# Side-chain changes in a minibinder against an Lrp/AsnC family regulator

The target is an Lrp/AsnC family transcriptional regulator from a Chloroflexota bacterium.

Target sequence: MTVSLDELDLTIIEALQEDGRTPFDKIASQTGASARTISARVSRLIEEGVIDIIAVVNPERVGYPVLAAVFIETEMAKTKAVAETLAKMPEIAFVSLTSGDPEIYASVRAQSNHALATLMTEKLPCIEGIRRSRMLLVLDVVKAASKWSIPKEPPHV

Starting binder sequence: DKERRLRLAQFLMNQAAEFADNGQITEEEAEEVIEKVASVVKRDISQEEFREKMVEIMELLLNFAQEN

All structures and shifts in binding described here come from prediction rather than measurement.

## 1. Arg7Phe/Glu59Asp/Asn63Gly

In the starting binder, Glu59 on helix 3 lies against target Asn113 and His114 and hydrogen-bonds to the histidine. Binder Asn63 hydrogen-bonds to Asn113, while Arg7 has no steady partner. Predicted binding after Arg7Phe/Glu59Asp/Asn63Gly is greatly reduced, and no reliable complex emerges. Aspartate may be too short to reach His114, and glycine has no side chain to offer Asn113.

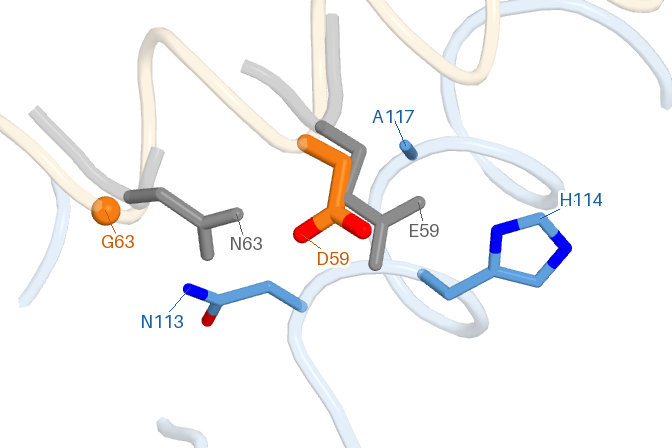
Glu59Asp/Asn63Gly near target Asn113 and His114, with old side chains in gray, new ones in orange and target residues in blue. Throughout, dashed lines are the polar contacts of just the one model drawn; some don't hold up in repeat predictions, and the text doesn't count them.

## 2. Leu8Arg/Asn63Arg/Gln66Leu

Binder Leu8, on helix 1, rests against target Thr121, while Asn63 and Gln66 hydrogen-bond to target Asn113. Introducing Leu8Arg/Asn63Arg/Gln66Leu sharply decreases predicted affinity. The binder's placement becomes uncertain, perhaps because a charge enters a packing site just as Asn113 loses its amide partners.

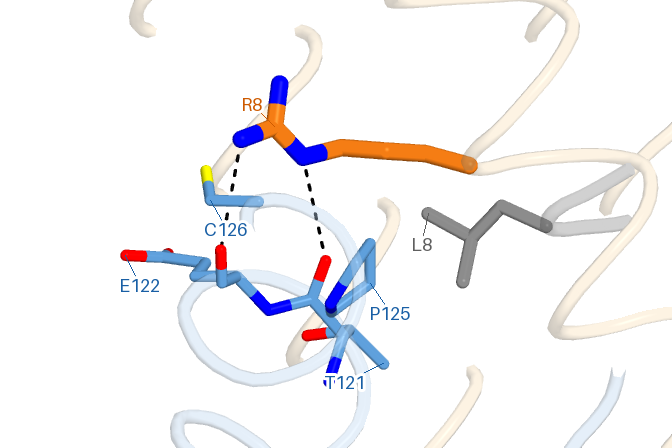
Leu8Arg beside target Thr121, Glu122 and Pro125.

## 3. Arg51Lys/Val55Phe

On binder helix 3, Arg51 grazes target Glu122, and Val55 sits against target Thr118 and Glu122. The Arg51Lys/Val55Phe mutant is predicted to associate far less readily than the parent sequence, with no dependable binding mode. Since lysine keeps the charge, crowding by the phenyl ring seems the likelier cause.

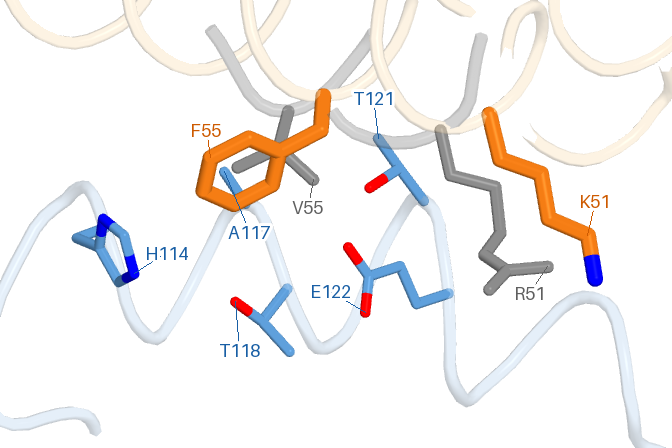
Arg51Lys/Val55Phe near target Thr118, Thr121 and Glu122.

## 4. Glu59Lys/Leu62Phe/Asn63Met

Binder Leu62 nestles among target Asn113, Leu116, Ala117 and Leu137, flanked by the hydrogen bonds of binder Glu59 and Asn63. In the model, Glu59Lys/Leu62Phe/Asn63Met severely compromises binding. The new contacts cannot be assigned, but a reversed charge, a bulkier side chain and a lost amide could each disturb this patch.

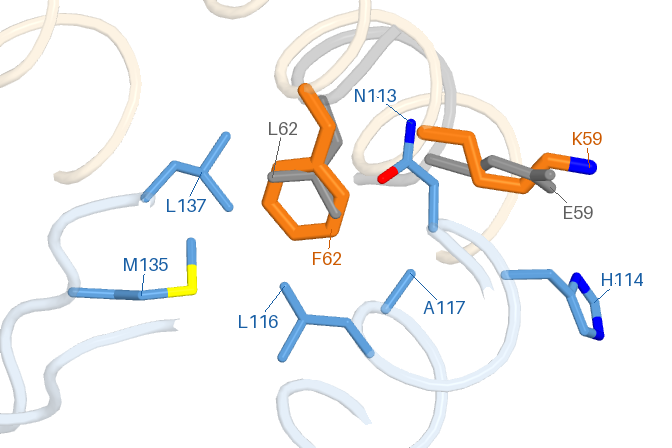
Glu59Lys/Leu62Phe with target Asn113, His114, Leu116 and Leu137.

## 5. Glu59Asn/Leu62Thr

These changes shorten binder Glu59, the partner of target His114, and binder Leu62, which reaches target Leu116 and Leu137. Glu59Asn/Leu62Thr leaves a much weaker predicted binder with no settled orientation. Threonine probably covers the nonpolar patch poorly, and both replacements are less suited to a helix.

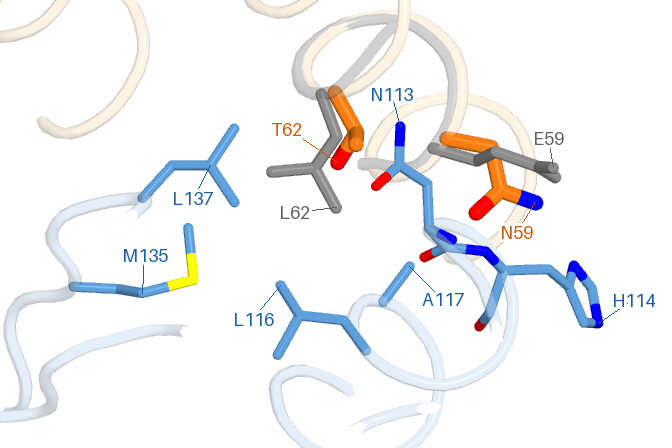
Glu59Asn/Leu62Thr laid onto the parent's pose, near target His114, Leu116 and Leu137.

## 6. Leu12Ala/Val55Ser

Binder Leu12 only brushes target Thr121, whereas Val55 meets target Thr118 and Glu122. Computed binding after Leu12Ala/Val55Ser falls steeply, and the complex is poorly defined. Serine may be too polar here, or trimming Leu12 may loosen the binder's own packing.

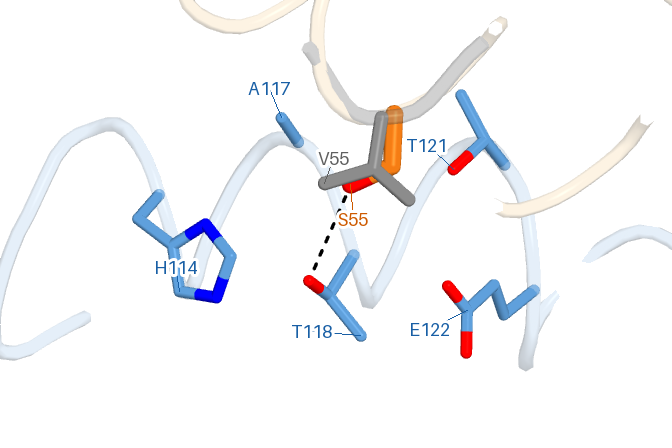
Val55Ser facing target Ala117, Thr118 and Glu122.

## 7. Phe11Asn/Met58Gln/Leu62Phe

Binder Phe11 contacts target Met120 and Ser133. Binder Met58 spans target Ala117, Met120, Thr121 and Met135, next to the patch covered by Leu62. Introducing Phe11Asn/Met58Gln/Leu62Phe greatly lowers predicted affinity and gives no trustworthy complex. Polar amides are plausibly poor partners for the target's methionines, although the ring at position 62 may also contribute.

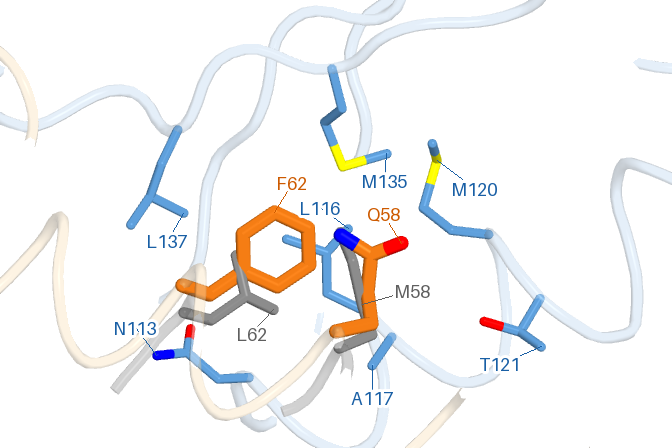
Met58Gln/Leu62Phe among target Ala117, Met120, Met135 and Leu137.

## 8. Glu18His/Phe19Tyr/Gln66Glu

Binder Glu18 forms a salt bridge with target Arg134, Phe19 skims target Met135 and Leu137, and Gln66 hydrogen-bonds to target Asn113. The Glu18His/Phe19Tyr/Gln66Glu mutant is expected to associate much less readily. Its position is unresolved, but a mostly neutral histidine would presumably forfeit the salt bridge.

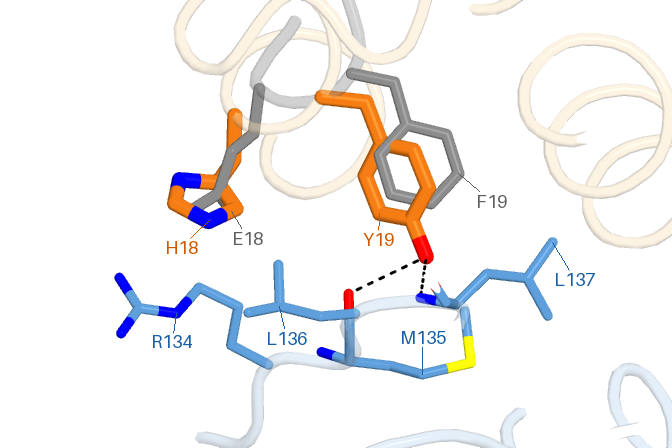
Glu18His/Phe19Tyr along the target strand from Arg134 to Leu137.

## 9. Met58Ile/Glu59Tyr

Binder Met58 covers the surface around target Met120, and its neighbor Glu59 hydrogen-bonds to target His114. Met58Ile/Glu59Tyr is computed to impair binding severely, leaving no credible arrangement of the chains. Isoleucine branches close to the backbone and may fit badly, while tyrosine is unlikely to mimic a carboxylate.

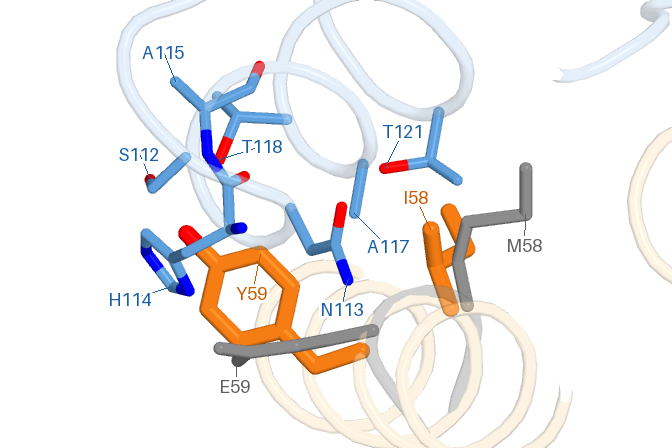
Met58Ile/Glu59Tyr superposed on the parent's pose, near target His114, Ala117 and Thr121.

## 10. Phe11Trp/Arg51Pro/Val55Ala

Binder Phe11 lies on target Met120 and Ser133, Arg51 just reaches target Glu122, and Val55 contacts target Thr118 and Glu122. Phe11Trp/Arg51Pro/Val55Ala makes a stronger predicted binder, which becomes the parent sequence.

Trp11 keeps the Met120 contact and adds hydrogen bonding to Ser133, including its backbone. Pro51 settles against Glu122, and Ala55 now meets target Ala117. Elsewhere, binder Met54 gains contact with target Thr121, and a backbone hydrogen bond links binder Leu62 to target Asn113. An indole offers both a nonpolar face and an NH donor, which plausibly suits a methionine beside a strand. The smaller residues may let helix 3 seat more closely, though no change is tested alone.

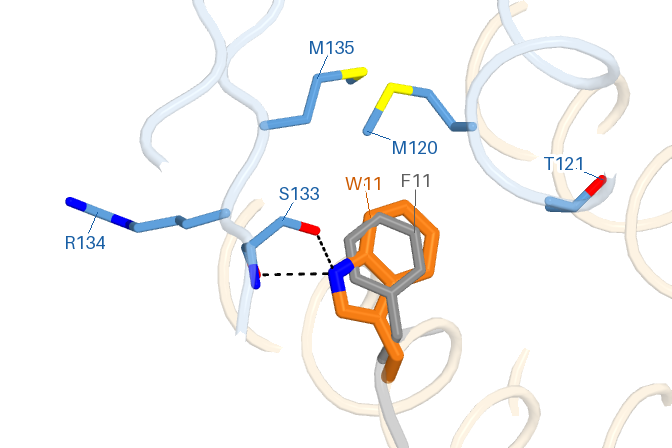
Phe11Trp beside target Met120, Ser133 and Met135.

## 11. Met54Gln/Met58Gln/Glu59Gly

Binder Met54 and Met58 both touch target Thr121, with Met58 extending to target Ala117, Met120 and Met135. Glu59 still engages target Asn113 and His114. Predicted binding after Met54Gln/Met58Gln/Glu59Gly is far weaker, and the binder cannot be placed reliably. The glutamines probably weaken nonpolar packing, while glycine may destabilize the helix.

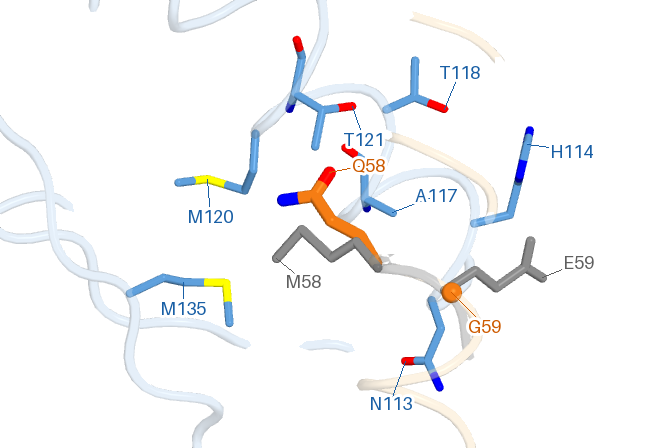
Met58Gln/Glu59Gly laid onto the parent's pose, near target His114, Met120 and Thr121.

## 12. Asn14Asp/Met58Leu

Binder Asn14 has no persistent target contact, whereas Met58 touches target Ala117, Met120, Thr121 and Met135. Introducing Asn14Asp/Met58Leu increases predicted affinity, and both changes are carried forward.

Leu58 retains these partners except Met135. Binder Gln15 also stops packing against Met135, and Leu62 loses its Ala117 contact and backbone hydrogen bond to target Asn113. The contacts therefore do not explain the gain. Leucine may cost less to immobilize than methionine, or Asp14 may act through longer-range electrostatics.

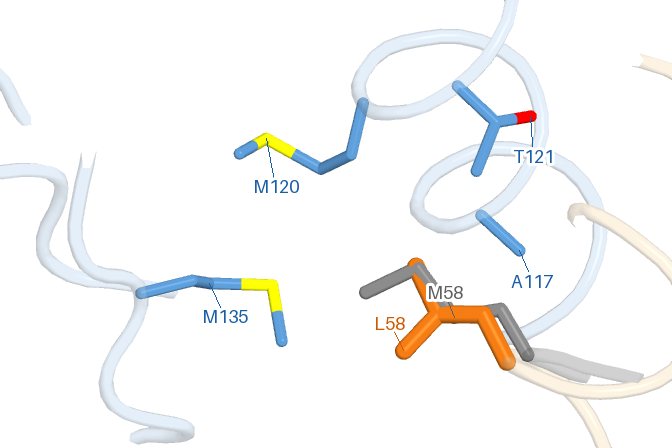
Met58Leu with target Ala117, Met120, Thr121 and Met135.

## 13. Arg7Leu/Ala65Phe

In this parent sequence, binder Arg7 hydrogen-bonds to the backbone of target Arg131, and Ala65 lightly touches target Leu137. In the model, Arg7Leu/Ala65Phe compromises binding. Phe65 lies against target Leu137 and Leu139, and the backbone bond between binder Leu62 and target Asn113 returns, but Leu7 finds no steady partner. Losing the arginine may outweigh the added packing.

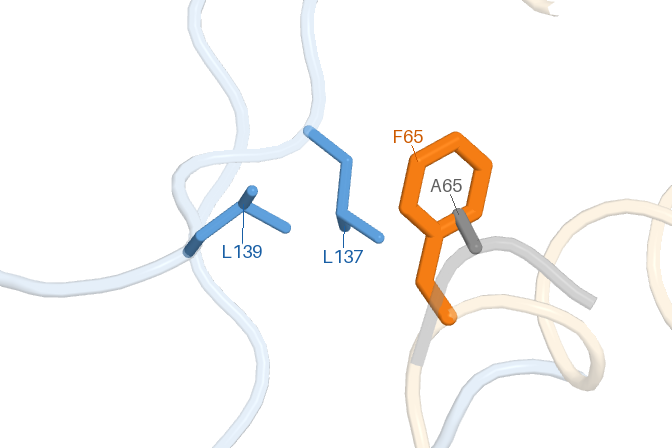
Ala65Phe next to target Leu137 and Leu139.

## 14. Glu18Gln/Glu59Phe/Leu62Met

Binder Glu18 pairs with target Arg134, Glu59 hydrogen-bonds to target His114, and Leu62 contacts target Asn113, Leu116 and Leu137. Glu18Gln/Glu59Phe/Leu62Met yields a far weaker predicted binder with no well-defined complex. Removing both carboxylates is a plausible cause, although the effect of methionine cannot be separated.

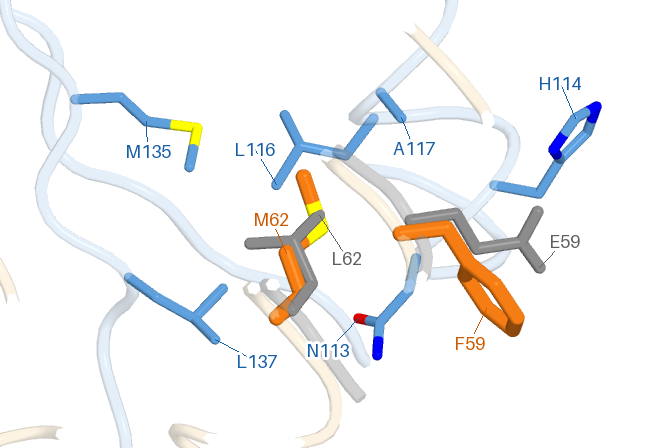
Glu59Phe/Leu62Met near target Asn113, His114, Leu116 and Leu137.

## 15. Gln24Ala/Ala38Glu/Glu52Arg

Binder Gln24, in a loop, and Ala38, on helix 2, lack steady target contacts, while Glu52 grazes target Glu122. Predicted binding after Gln24Ala/Ala38Glu/Glu52Arg improves, and this mutant becomes the parent sequence. Ala24 and Glu38 gain no partners and Arg52 still only grazes Glu122, so the contacts offer no explanation. Replacing a negative charge with a positive one near that glutamate may relieve repulsion.

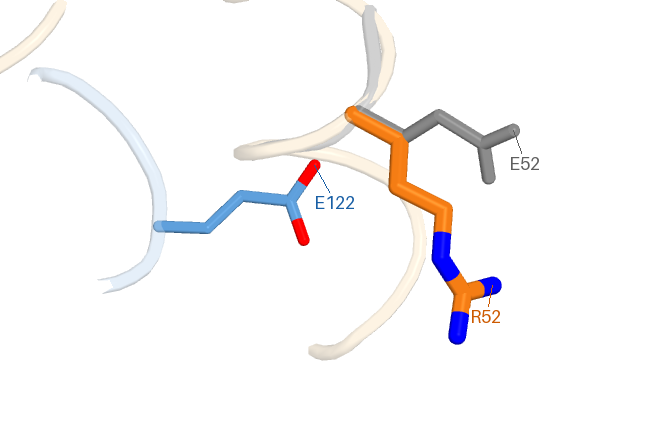
Glu52Arg near target Glu122.

## 16. Phe19Leu/Arg52Lys/Asn63Ser

Binder Phe19 now rests on target Leu137, Arg52 brushes target Glu122, and Asn63 hydrogen-bonds to target Asn113. The Phe19Leu/Arg52Lys/Asn63Ser mutant is predicted to associate less readily. Lys52 keeps the marginal contact, but Leu19 loses Leu137 and Ser63 scarcely reaches Asn113, suggesting that these two side chains are too short.

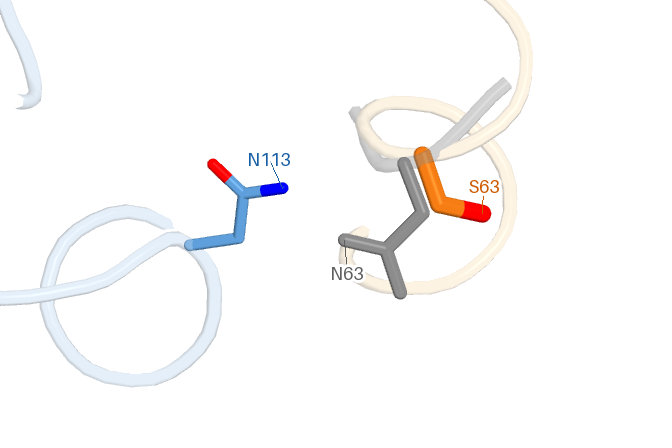
Asn63Ser beside target Asn113.

## 17. Asp1Ser/Met13Ser/Lys42Ala

The binder's terminal Asp1, Met13 on helix 1 and Lys42 on helix 2 make no lasting target contact. Asp1Ser/Met13Ser/Lys42Ala appears roughly neutral in the prediction and is not retained. The replacements also stay off the interface, which probably explains the tolerance.

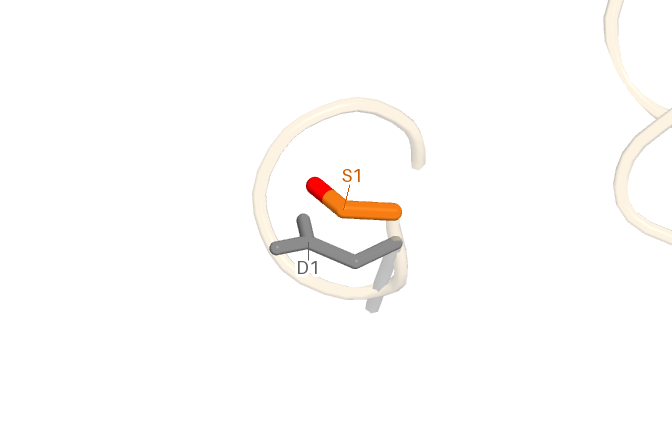
Asp1Ser, with no target residue close enough to draw.

## 18. Gln15Phe/Glu18Gln/Pro51Gln

Binder Gln15 hydrogen-bonds to the backbone of target Met135, and Glu18 forms its salt bridge with target Arg134. Binder Pro51 touches target Glu122 and makes a backbone hydrogen bond to target Thr121. Introducing Gln15Phe/Glu18Gln/Pro51Gln greatly decreases predicted affinity.

Phe15 spreads over target Met120, Ser133, Arg134 and Met135, while binder Trp11 gives up Met120 and its Ser133 hydrogen bonds to lie against target Pro125 and Ile130. Gln18 hardly reaches Arg134, and Gln51 keeps only Glu122. The new ring seems to displace the tryptophan, and its packing apparently cannot repay the polar interactions lost across the mutant.

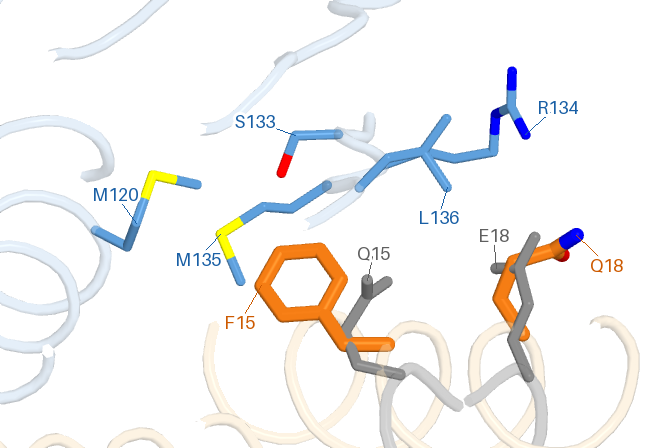
Gln15Phe/Glu18Gln with target Met120, Ser133, Arg134 and Met135.

## 19. Asp21Ala/Ser39Ala

Neither binder Asp21, on helix 1, nor Ser39, on helix 2, steadily touches the target. Asp21Ala/Ser39Ala leaves an about equally good predicted binder, and the parent sequence is kept. Neither alanine gains a contact, so these side chains probably contribute little.

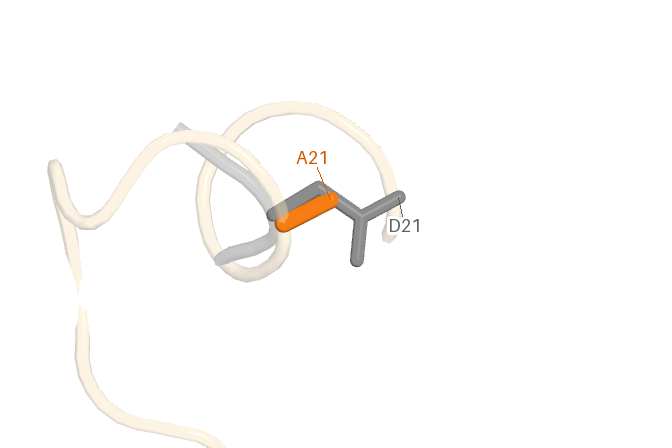
Asp21Ala, with no target residue near enough to show.

## What the target asks of a binder

The best design is mutant 15, predicted to bind far better than the start. It carries Phe11Trp/Asn14Asp/Gln24Ala/Ala38Glu/Arg51Pro/Glu52Arg/Val55Ala/Met58Leu.

Final sequence: DKERRLRLAQWLMDQAAEFADNGAITEEEAEEVIEKVESVVKRDISQEEFPRKMAEILELLLNFAQEN

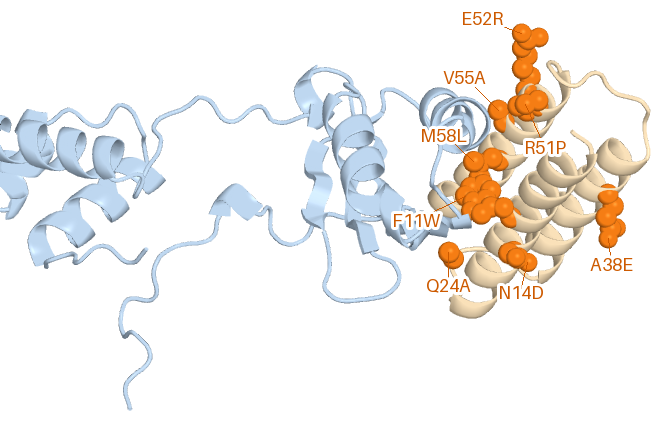
The final complex, with the target pale blue, the binder pale orange and side chains that differ from the start as orange spheres.

On binder helix 1, the predictions favor polar groups matched to the target strand: Trp11 bonding to Ser133 while covering Met120, Gln15 bonding to the Met135 backbone, and Glu18 pairing with Arg134. Binder Leu8 and Phe19 add nonpolar contact with target Thr121 and Leu137, respectively.

On helix 3, they favor compact Pro51 and Ala55, with nonpolar Met54, Leu58 and Leu62, along the target helix from Asn113 to Glu122. Binder Glu59, Asn63 and Gln66 supply a carboxylate for target His114 and amides for Asn113, and a positive charge at position 52 may help.

The predictions disfavor polar replacements at binder positions 54, 55, 58 and 62, aromatic rings at 15, 55, 59 and 62, and loss of Arg7, Glu18, Glu59 or Asn63. Because every mutant combines several changes, each of these preferences remains an inference.